User: The target is a DUF1827 family protein from Lactobacillus, and the binder is a nanobody. What is the site like?

Target: MKLTNLLQLINNLNQNINFFIRINDTRLPLSKITITNTECLIYPGKKALTKAQILSLIKNLHHKGISLKIVDKEKRIPIYGIQINLEKSIVTLV

Starting nanobody: QVQLVETGGGLVQPGGSLRLSCTASGFTFSKYAMNWVRQAPGKGLEWLSGILSSGGLTWYADSVKGRFTISRDNAKNTLYLQMNSLQPDDTAVYFCAKAVGNFITAQPTPGYIDYWGQGTQVTVSS

Here is the predicted structure of the unmutated complex.
């Protein structure tokens, strides 16, 4: 999906909600974002970013119609949607 | 056995309203996000709306925002779509779709939508 699709899906979520990604049935913290001309690349790490932190990292991006992909080592993994757990205040990109 | 049964479709004049219902059985309805998807003649699937398992959050495609309202009654295992201000380009088969958990997507994805209803026809015509 595109970055704009993700922004529409998360618009109603709390600013403090924590973001995770799913890689091979494992949920990992979404910790880093890299922007190219054509892609928004998402990386796992030690500490999950919040919605507010993600929005801050992309606020100056001129064109948000770019592709959104998870990077696992050298592989780019497509993202199809979000899974929400409001009780734990987390969102997992899947 | 999981079942989703859509009802409430039919023929309506432009500007009219319809309320679709989807009765769920064979799973714990309150644990899953639910979606409405439509397919117009000769077109692909179009996601319309989603609702969280609790009913606390809803999402709409831009094409239906402000005209359609998704809701659920977890005590009755029923999903609803209130459709107002219907126009001829709303003519389609409307499907109820069960997500895997609280999964929300703007695109129907077979791996994350695990069960579909049979569909109900909505026709908007003079």
């Amino acid at each position: 999906m595109k970055l704009t699709n993700l922004l529409q899906l998360i618009n109603n979520l709390n600013q403090n909600i924590n973001f995770f990604i799913r890689i091979n049935d494992t949920r990992l913290p979404l910790s880093k974002i890299t922007i190219t001309n054509t892609e928004c690349l998402i990386y796992p790490g030690k500490k999950a970013l919040t919605k507010a932190q993600i929005l801050s990292l992309i606020k100056n991006l001129h064109h948000k119609g770019i592709s959104l992909k998870i990077v696992d080592k050298e592989k780019r993994i497509p993202i199809y949607g979000i899974q929400i757990n409001l009780e734990k205040s987390i969102v997992t990109l899947v | 056995q999981v079942q989703l049964v859509e009802t409430g479709g039919g023929l309506v004049q432009p500007g009219g309203s319809l309320r679709l219902s989807c009765t769920a059985s064979g799973f714990t309805f309150s644990k899953y996000a639910m979606n409405w998807v439509r397919q117009a003649p000769g077109k692909g699937l179009e996601w319309l709306s989603g609702i969280l398992s609790s009913g606390g959050l809803t999402w709409y495609a831009d094409s239906v925002k402000g005209r359609f309202t998704i809701s659920r009654d977890n005590a009755k295992n029923t999903l609803y779509l209130q459709m107002n201000s219907l126009q001829p380009d709303d003519t389609a088969v409307y499907f109820c779709a069960k997500a895997v958990g609280n999964f929300i997507t703007a695109q129907p994805t077979p791996g994350y939508i695990d069960y579909w209803g049979q569909g109900t026809q909505v026709t908007v015509s003079s």

Expert: It centres on the target's strand from Tyr80 to Ile84, along with Val94 and a helix carrying Leu9. The nanobody's CDR3 pairs with that strand, while CDR2 reaches the helix. Numbering is sequential along each chain, not an antibody scheme. All structures and binding effects here are computed and would need confirming by experiment.

User: What does swapping binder Trp59 to Tyr do?

Expert: Trp59, in CDR2, packs against target Leu9 and Ile84 and hydrogen-bonds to the Leu9 backbone. With Tyr, predicted binding is much weaker. No reliable pose emerges; the smaller ring probably cannot supply both interactions.

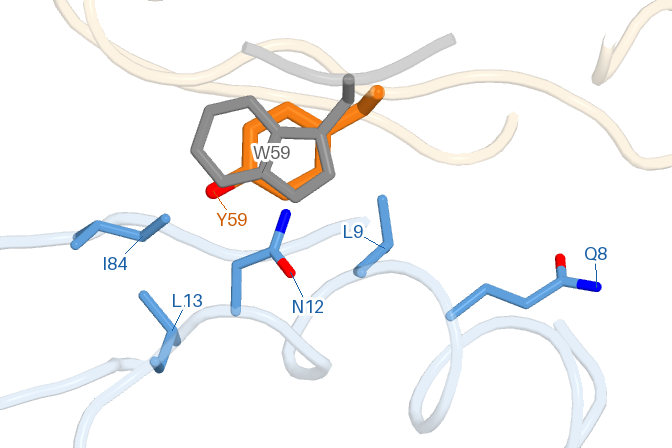
Trp59 to Tyr near target Leu9 and Ile84, with the old side chain gray, the new one orange and target residues blue. Each close-up shows one of several predicted models, with close polar atoms joined by dashes; some don't hold up in repeat predictions, and the text doesn't count them.

User: And Trp59 to Tyr with Phe103 to Val?

Expert: Alongside Trp59, this changes a CDR3 ring resting on target Tyr80, Gly81, Gln83 and Val94. The pair is a far poorer predicted binder. Its placement is uncertain, and Val's own effect cannot be separated out.

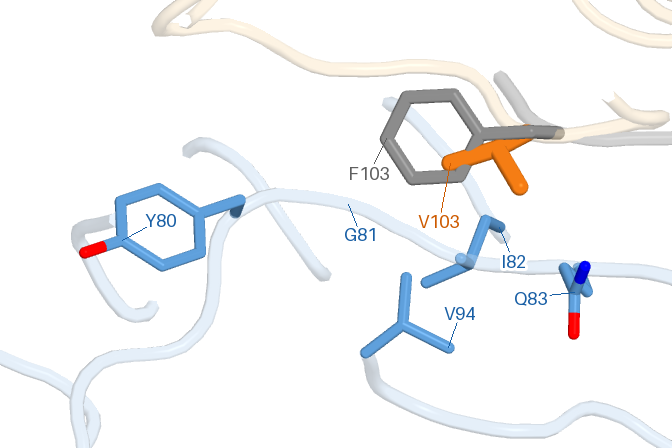
Phe103 to Val beside target Tyr80, Gln83 and Val94.

User: What about Leu57 to Tyr?

Expert: Leu57, in CDR2, only grazes target Asn12, Leu13 and Leu86. The swap is expected to reduce affinity. There is no dependable pose, and those light contacts do not explain the drop.

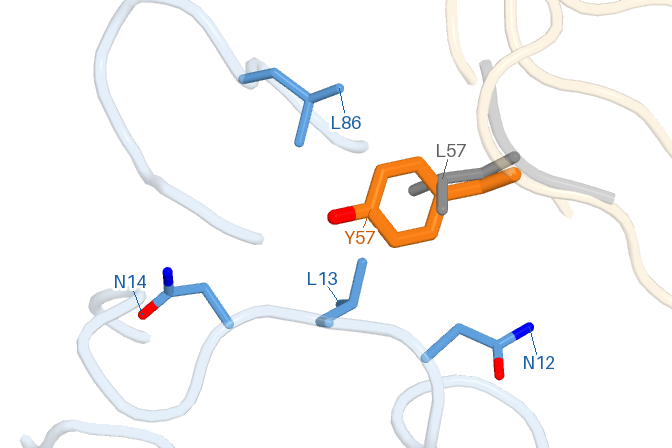
Leu57 to Tyr near target Asn12, Leu13 and Leu86.

User: Asn102 to Tyr?

Expert: Asn102, in CDR3, shares a backbone hydrogen bond with target Ile84. Predicted affinity is lower with Tyr. The pose is unresolved, but a bulky ring may disturb the strand pairing.

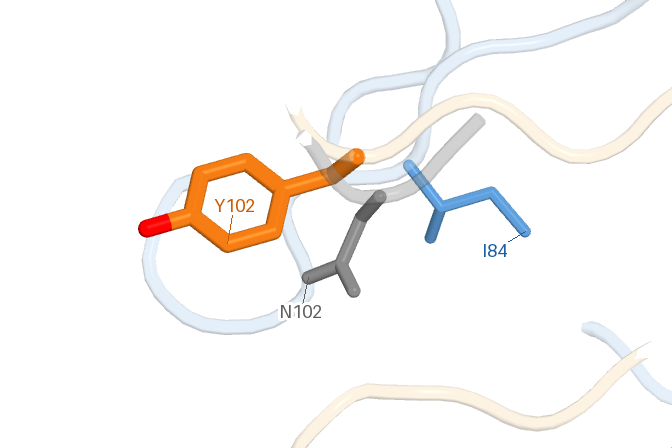
Asn102 to Tyr beside target Ile84.

User: How does Ala106 to Arg fare?

Expert: Ala106, in CDR3, just brushes target Leu9. Predicted binding is much stronger, and this becomes the parent sequence. Arg hydrogen-bonds to target Gln8 and packs against Gln8 and Leu9, so its length and polar tip likely suit the helix. Elsewhere, binder Ile104 gains packing on target Ile82 and Ile84, while binder Phe103 loses it on Gln83.

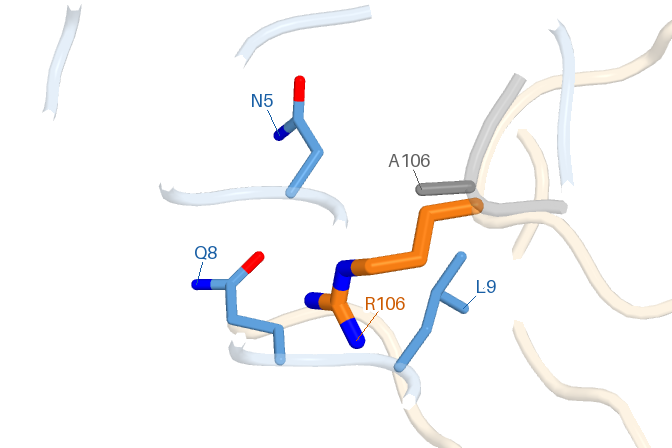
Ala106 to Arg with target Asn5, Gln8 and Leu9.

User: What about Tyr112 to Ser?

Expert: In the parent sequence, this CDR3 tyrosine lies against target Tyr80 and Val94 and hydrogen-bonds to Arg22. The variant is far inferior by the score. Ser holds no steady contact and the nanobody sits differently, suggesting that the ring anchors the loop.

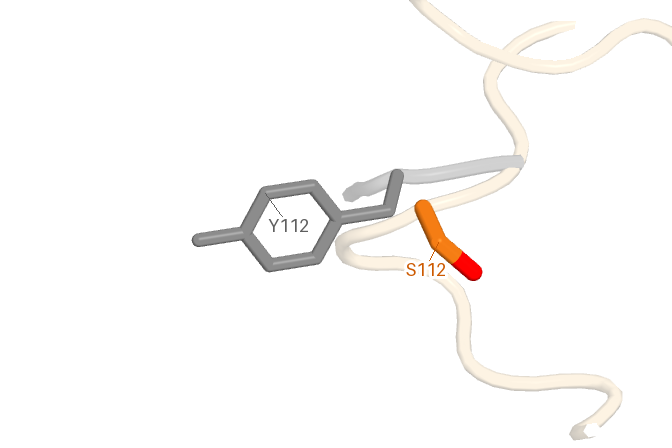
Tyr112 to Ser, with the old binder laid onto the new pose.

User: And Thr105 to Phe together with Tyr112 to Ser?

Expert: Thr105, in CDR3, hydrogen-bonds to the backbone of target Tyr80, a residue binder Tyr112 also touches. Predicted affinity is much lower. No clear pose forms, and losing Tyr112 could be explanation enough.

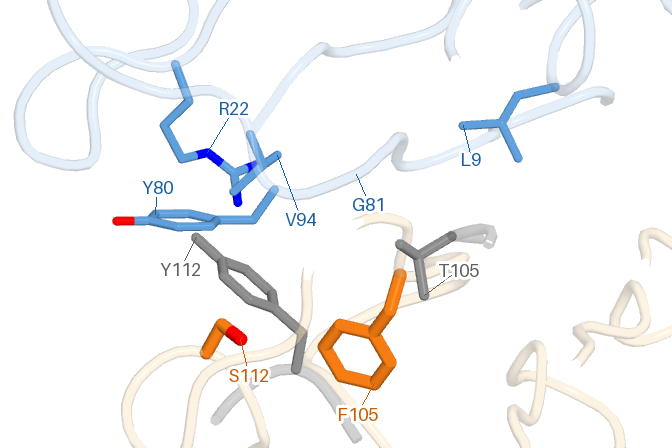
Thr105 to Phe and Tyr112 to Ser near target Arg22, Tyr80 and Val94.

User: Leu52 to Ile with Thr109 to Tyr?

Expert: Leu52 in CDR2 packs against target Ile84 and Leu86, and Thr109 in CDR3 against target Tyr80. This step gives a far poorer predicted binder. It cannot be placed reliably; altered branching, added bulk or both might be responsible.

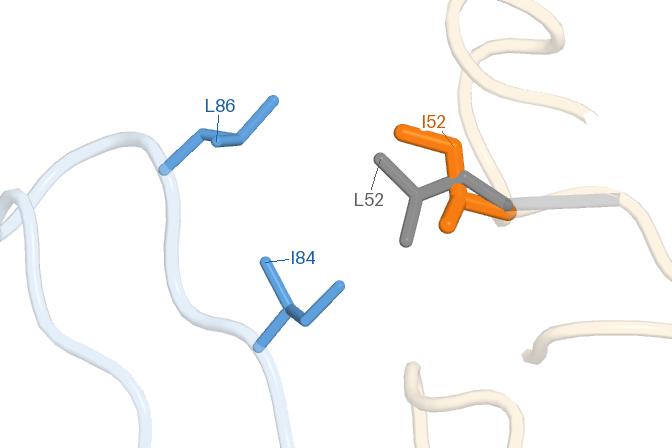
Leu52 to Ile, laid onto the earlier pose, near target Ile84 and Leu86.

User: What about Val100 to Asp with Thr105 to Phe?

Expert: In CDR3, Val100's backbone hydrogen-bonds to target Gln83, and Thr105 bonds to the target's Tyr80 backbone. Together the swaps are expected to enhance affinity, and both enter the parent sequence. Asp keeps the backbone bond, while Phe merely skims Tyr80. Binder Arg106 gains packing on target Met1, binder Phe103 trades Tyr80 for Ile82 and Gln83, and binder Leu52 loosens from Ile84 and Leu86. Neither swap can take the credit alone.

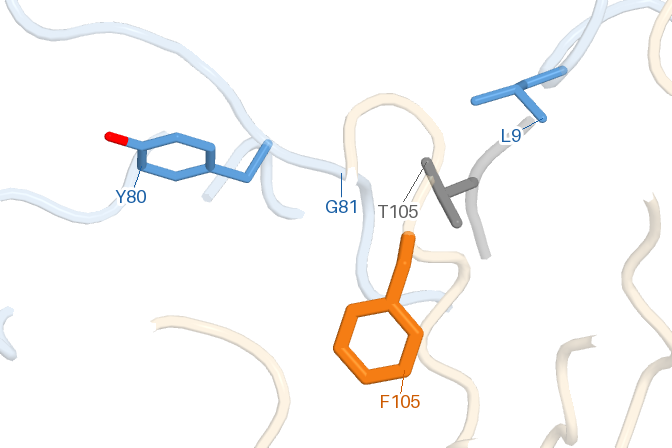
Thr105 to Phe near target Leu9, Tyr80 and Gly81.

User: Then Phe105 to Met?

Expert: Phe105 has only that glancing contact with target Tyr80. Met is superior by the score and joins the parent sequence. It touches Tyr80 just as lightly, so the contacts leave the gain unexplained.

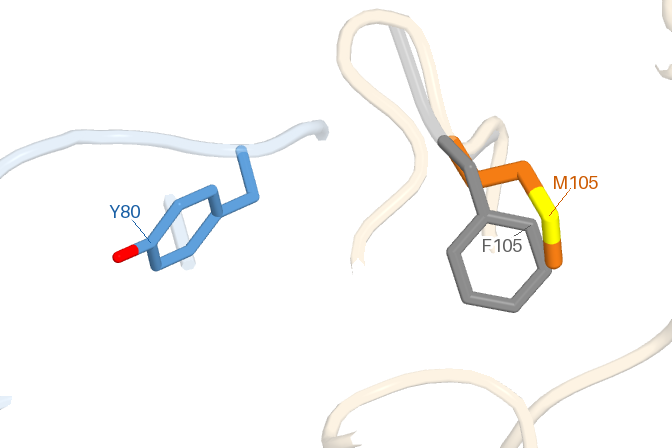
Phe105 to Met beside target Tyr80.

User: How about Phe103 to Ser?

Expert: Phe103 now covers target Gly81, Ile82, Gln83 and Val94. Predicted binding is weaker with Ser. It hydrogen-bonds to Gln83, which apparently does not repay the loss of broad nonpolar packing.

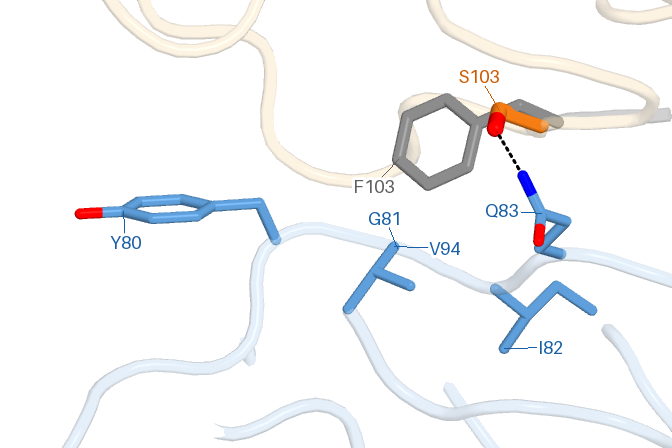
Phe103 to Ser with target Gly81, Ile82, Gln83 and Val94.

User: Leu52 to Lys?

Expert: Leu52 now sits lightly against target Ile84 and Leu86. The swap is expected to reduce affinity sharply. No trustworthy pose results; a charge beside those hydrophobic residues is probably costly.

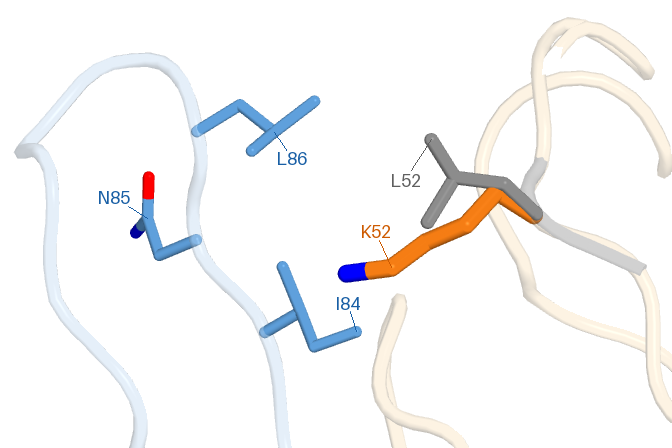
Leu52 to Lys, laid onto the earlier pose, near target Ile84, Asn85 and Leu86.

User: And Gly101 to Ala with Asn102 to Ser?

Expert: Gly101, in CDR3, grazes target Gln83, while Asn102 pairs backbones with target Ile84 and packs against it. Predicted affinity is much lower. Ala makes no lasting contact, though Ser keeps both interactions and adds a hydrogen bond to the Ile84 backbone. Binder Asp100 gains a salt bridge with target Arg22 and bonds to Gln83 through its side chain instead of its backbone. These contacts do not explain the loss; perhaps the loop needs glycine's flexibility, but neither swap is isolated.

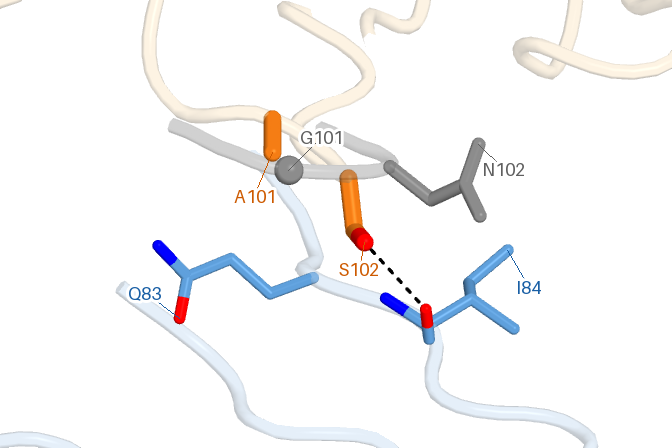
Gly101 to Ala and Asn102 to Ser beside target Gln83 and Ile84.

User: What does Asp100 to Ser do?

Expert: In the parent sequence, Asp100's backbone hydrogen-bonds to target Gln83. The Ser variant is far inferior by the score. That bond survives, so the cause is unclear, although Asp's negative charge may suit the region around target Arg22.

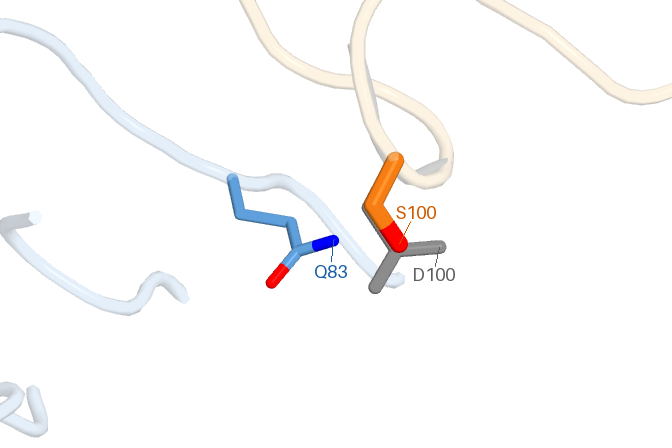
Asp100 to Ser beside target Gln83.

User: Asn102 to Phe?

Expert: Asn102 holds target Ile84 through backbone pairing and packing. With Phe, predicted binding is much weaker. As with Tyr, no convincing pose appears, suggesting that aromatic rings fit badly here.

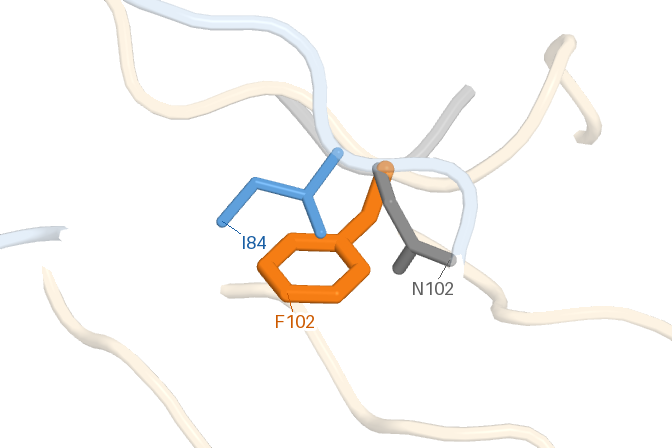
Asn102 to Phe beside target Ile84.

User: And Ile104 to Leu?

Expert: Ile104, in CDR3, shares a backbone hydrogen bond with target Ile82. This step yields a far poorer predicted binder. Leu keeps the bond and packs against Ile82, so the contacts give no obvious reason. Possibly the beta-branched Ile better supports a strand shape.

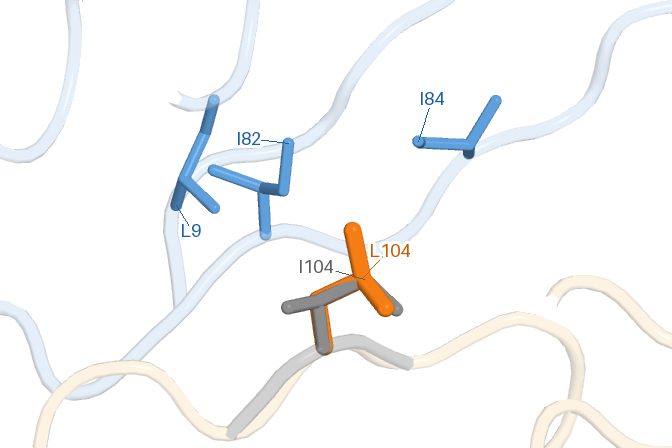
Ile104 to Leu among target Leu9, Ile82 and Ile84.

User: Which design is best overall?

Expert: It carries Val100 to Asp, Thr105 to Met and Ala106 to Arg. Its predicted binding is much stronger than the starting nanobody's, with a confidently modelled interface.

Final nanobody: QVQLVETGGGLVQPGGSLRLSCTASGFTFSKYAMNWVRQAPGKGLEWLSGILSSGGLTWYADSVKGRFTISRDNAKNTLYLQMNSLQPDDTAVYFCAKADGNFIMRQPTPGYIDYWGQGTQVTVSS

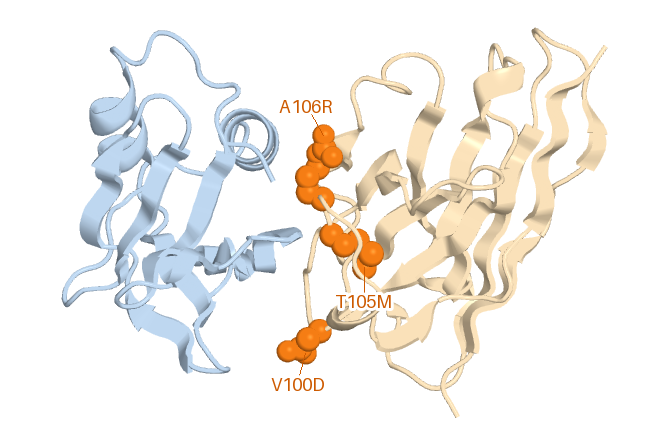
The whole final complex, with the target pale blue, the binder pale orange and side chains that differ from the start as orange spheres.

User: So what does this target want from a binder?

Expert: The predictions favor a CDR3 whose backbone bonds along the target strand: binder Asp100 to Gln83, Asn102 to Ile84, Ile104 to Ile82, and Arg106 and Gln107 to Tyr80. Around it they favor large aromatics, with binder Trp59 on target Leu9 and Ile84, Phe103 across the strand and Val94, and Tyr112 joining Thr109 on target Tyr80. They also prefer a long Arg at binder position 106, finally resting on target Met1, Asn5 and Leu9, plus Asp over Ser at 100, Ile over Leu at 104 and Met over Phe at 105.

In the binder, they disfavor shrinking those three aromatics, placing aromatic rings at 57 or 102, putting Lys at 52, and replacing Gly101 and Asn102 together with Ala and Ser.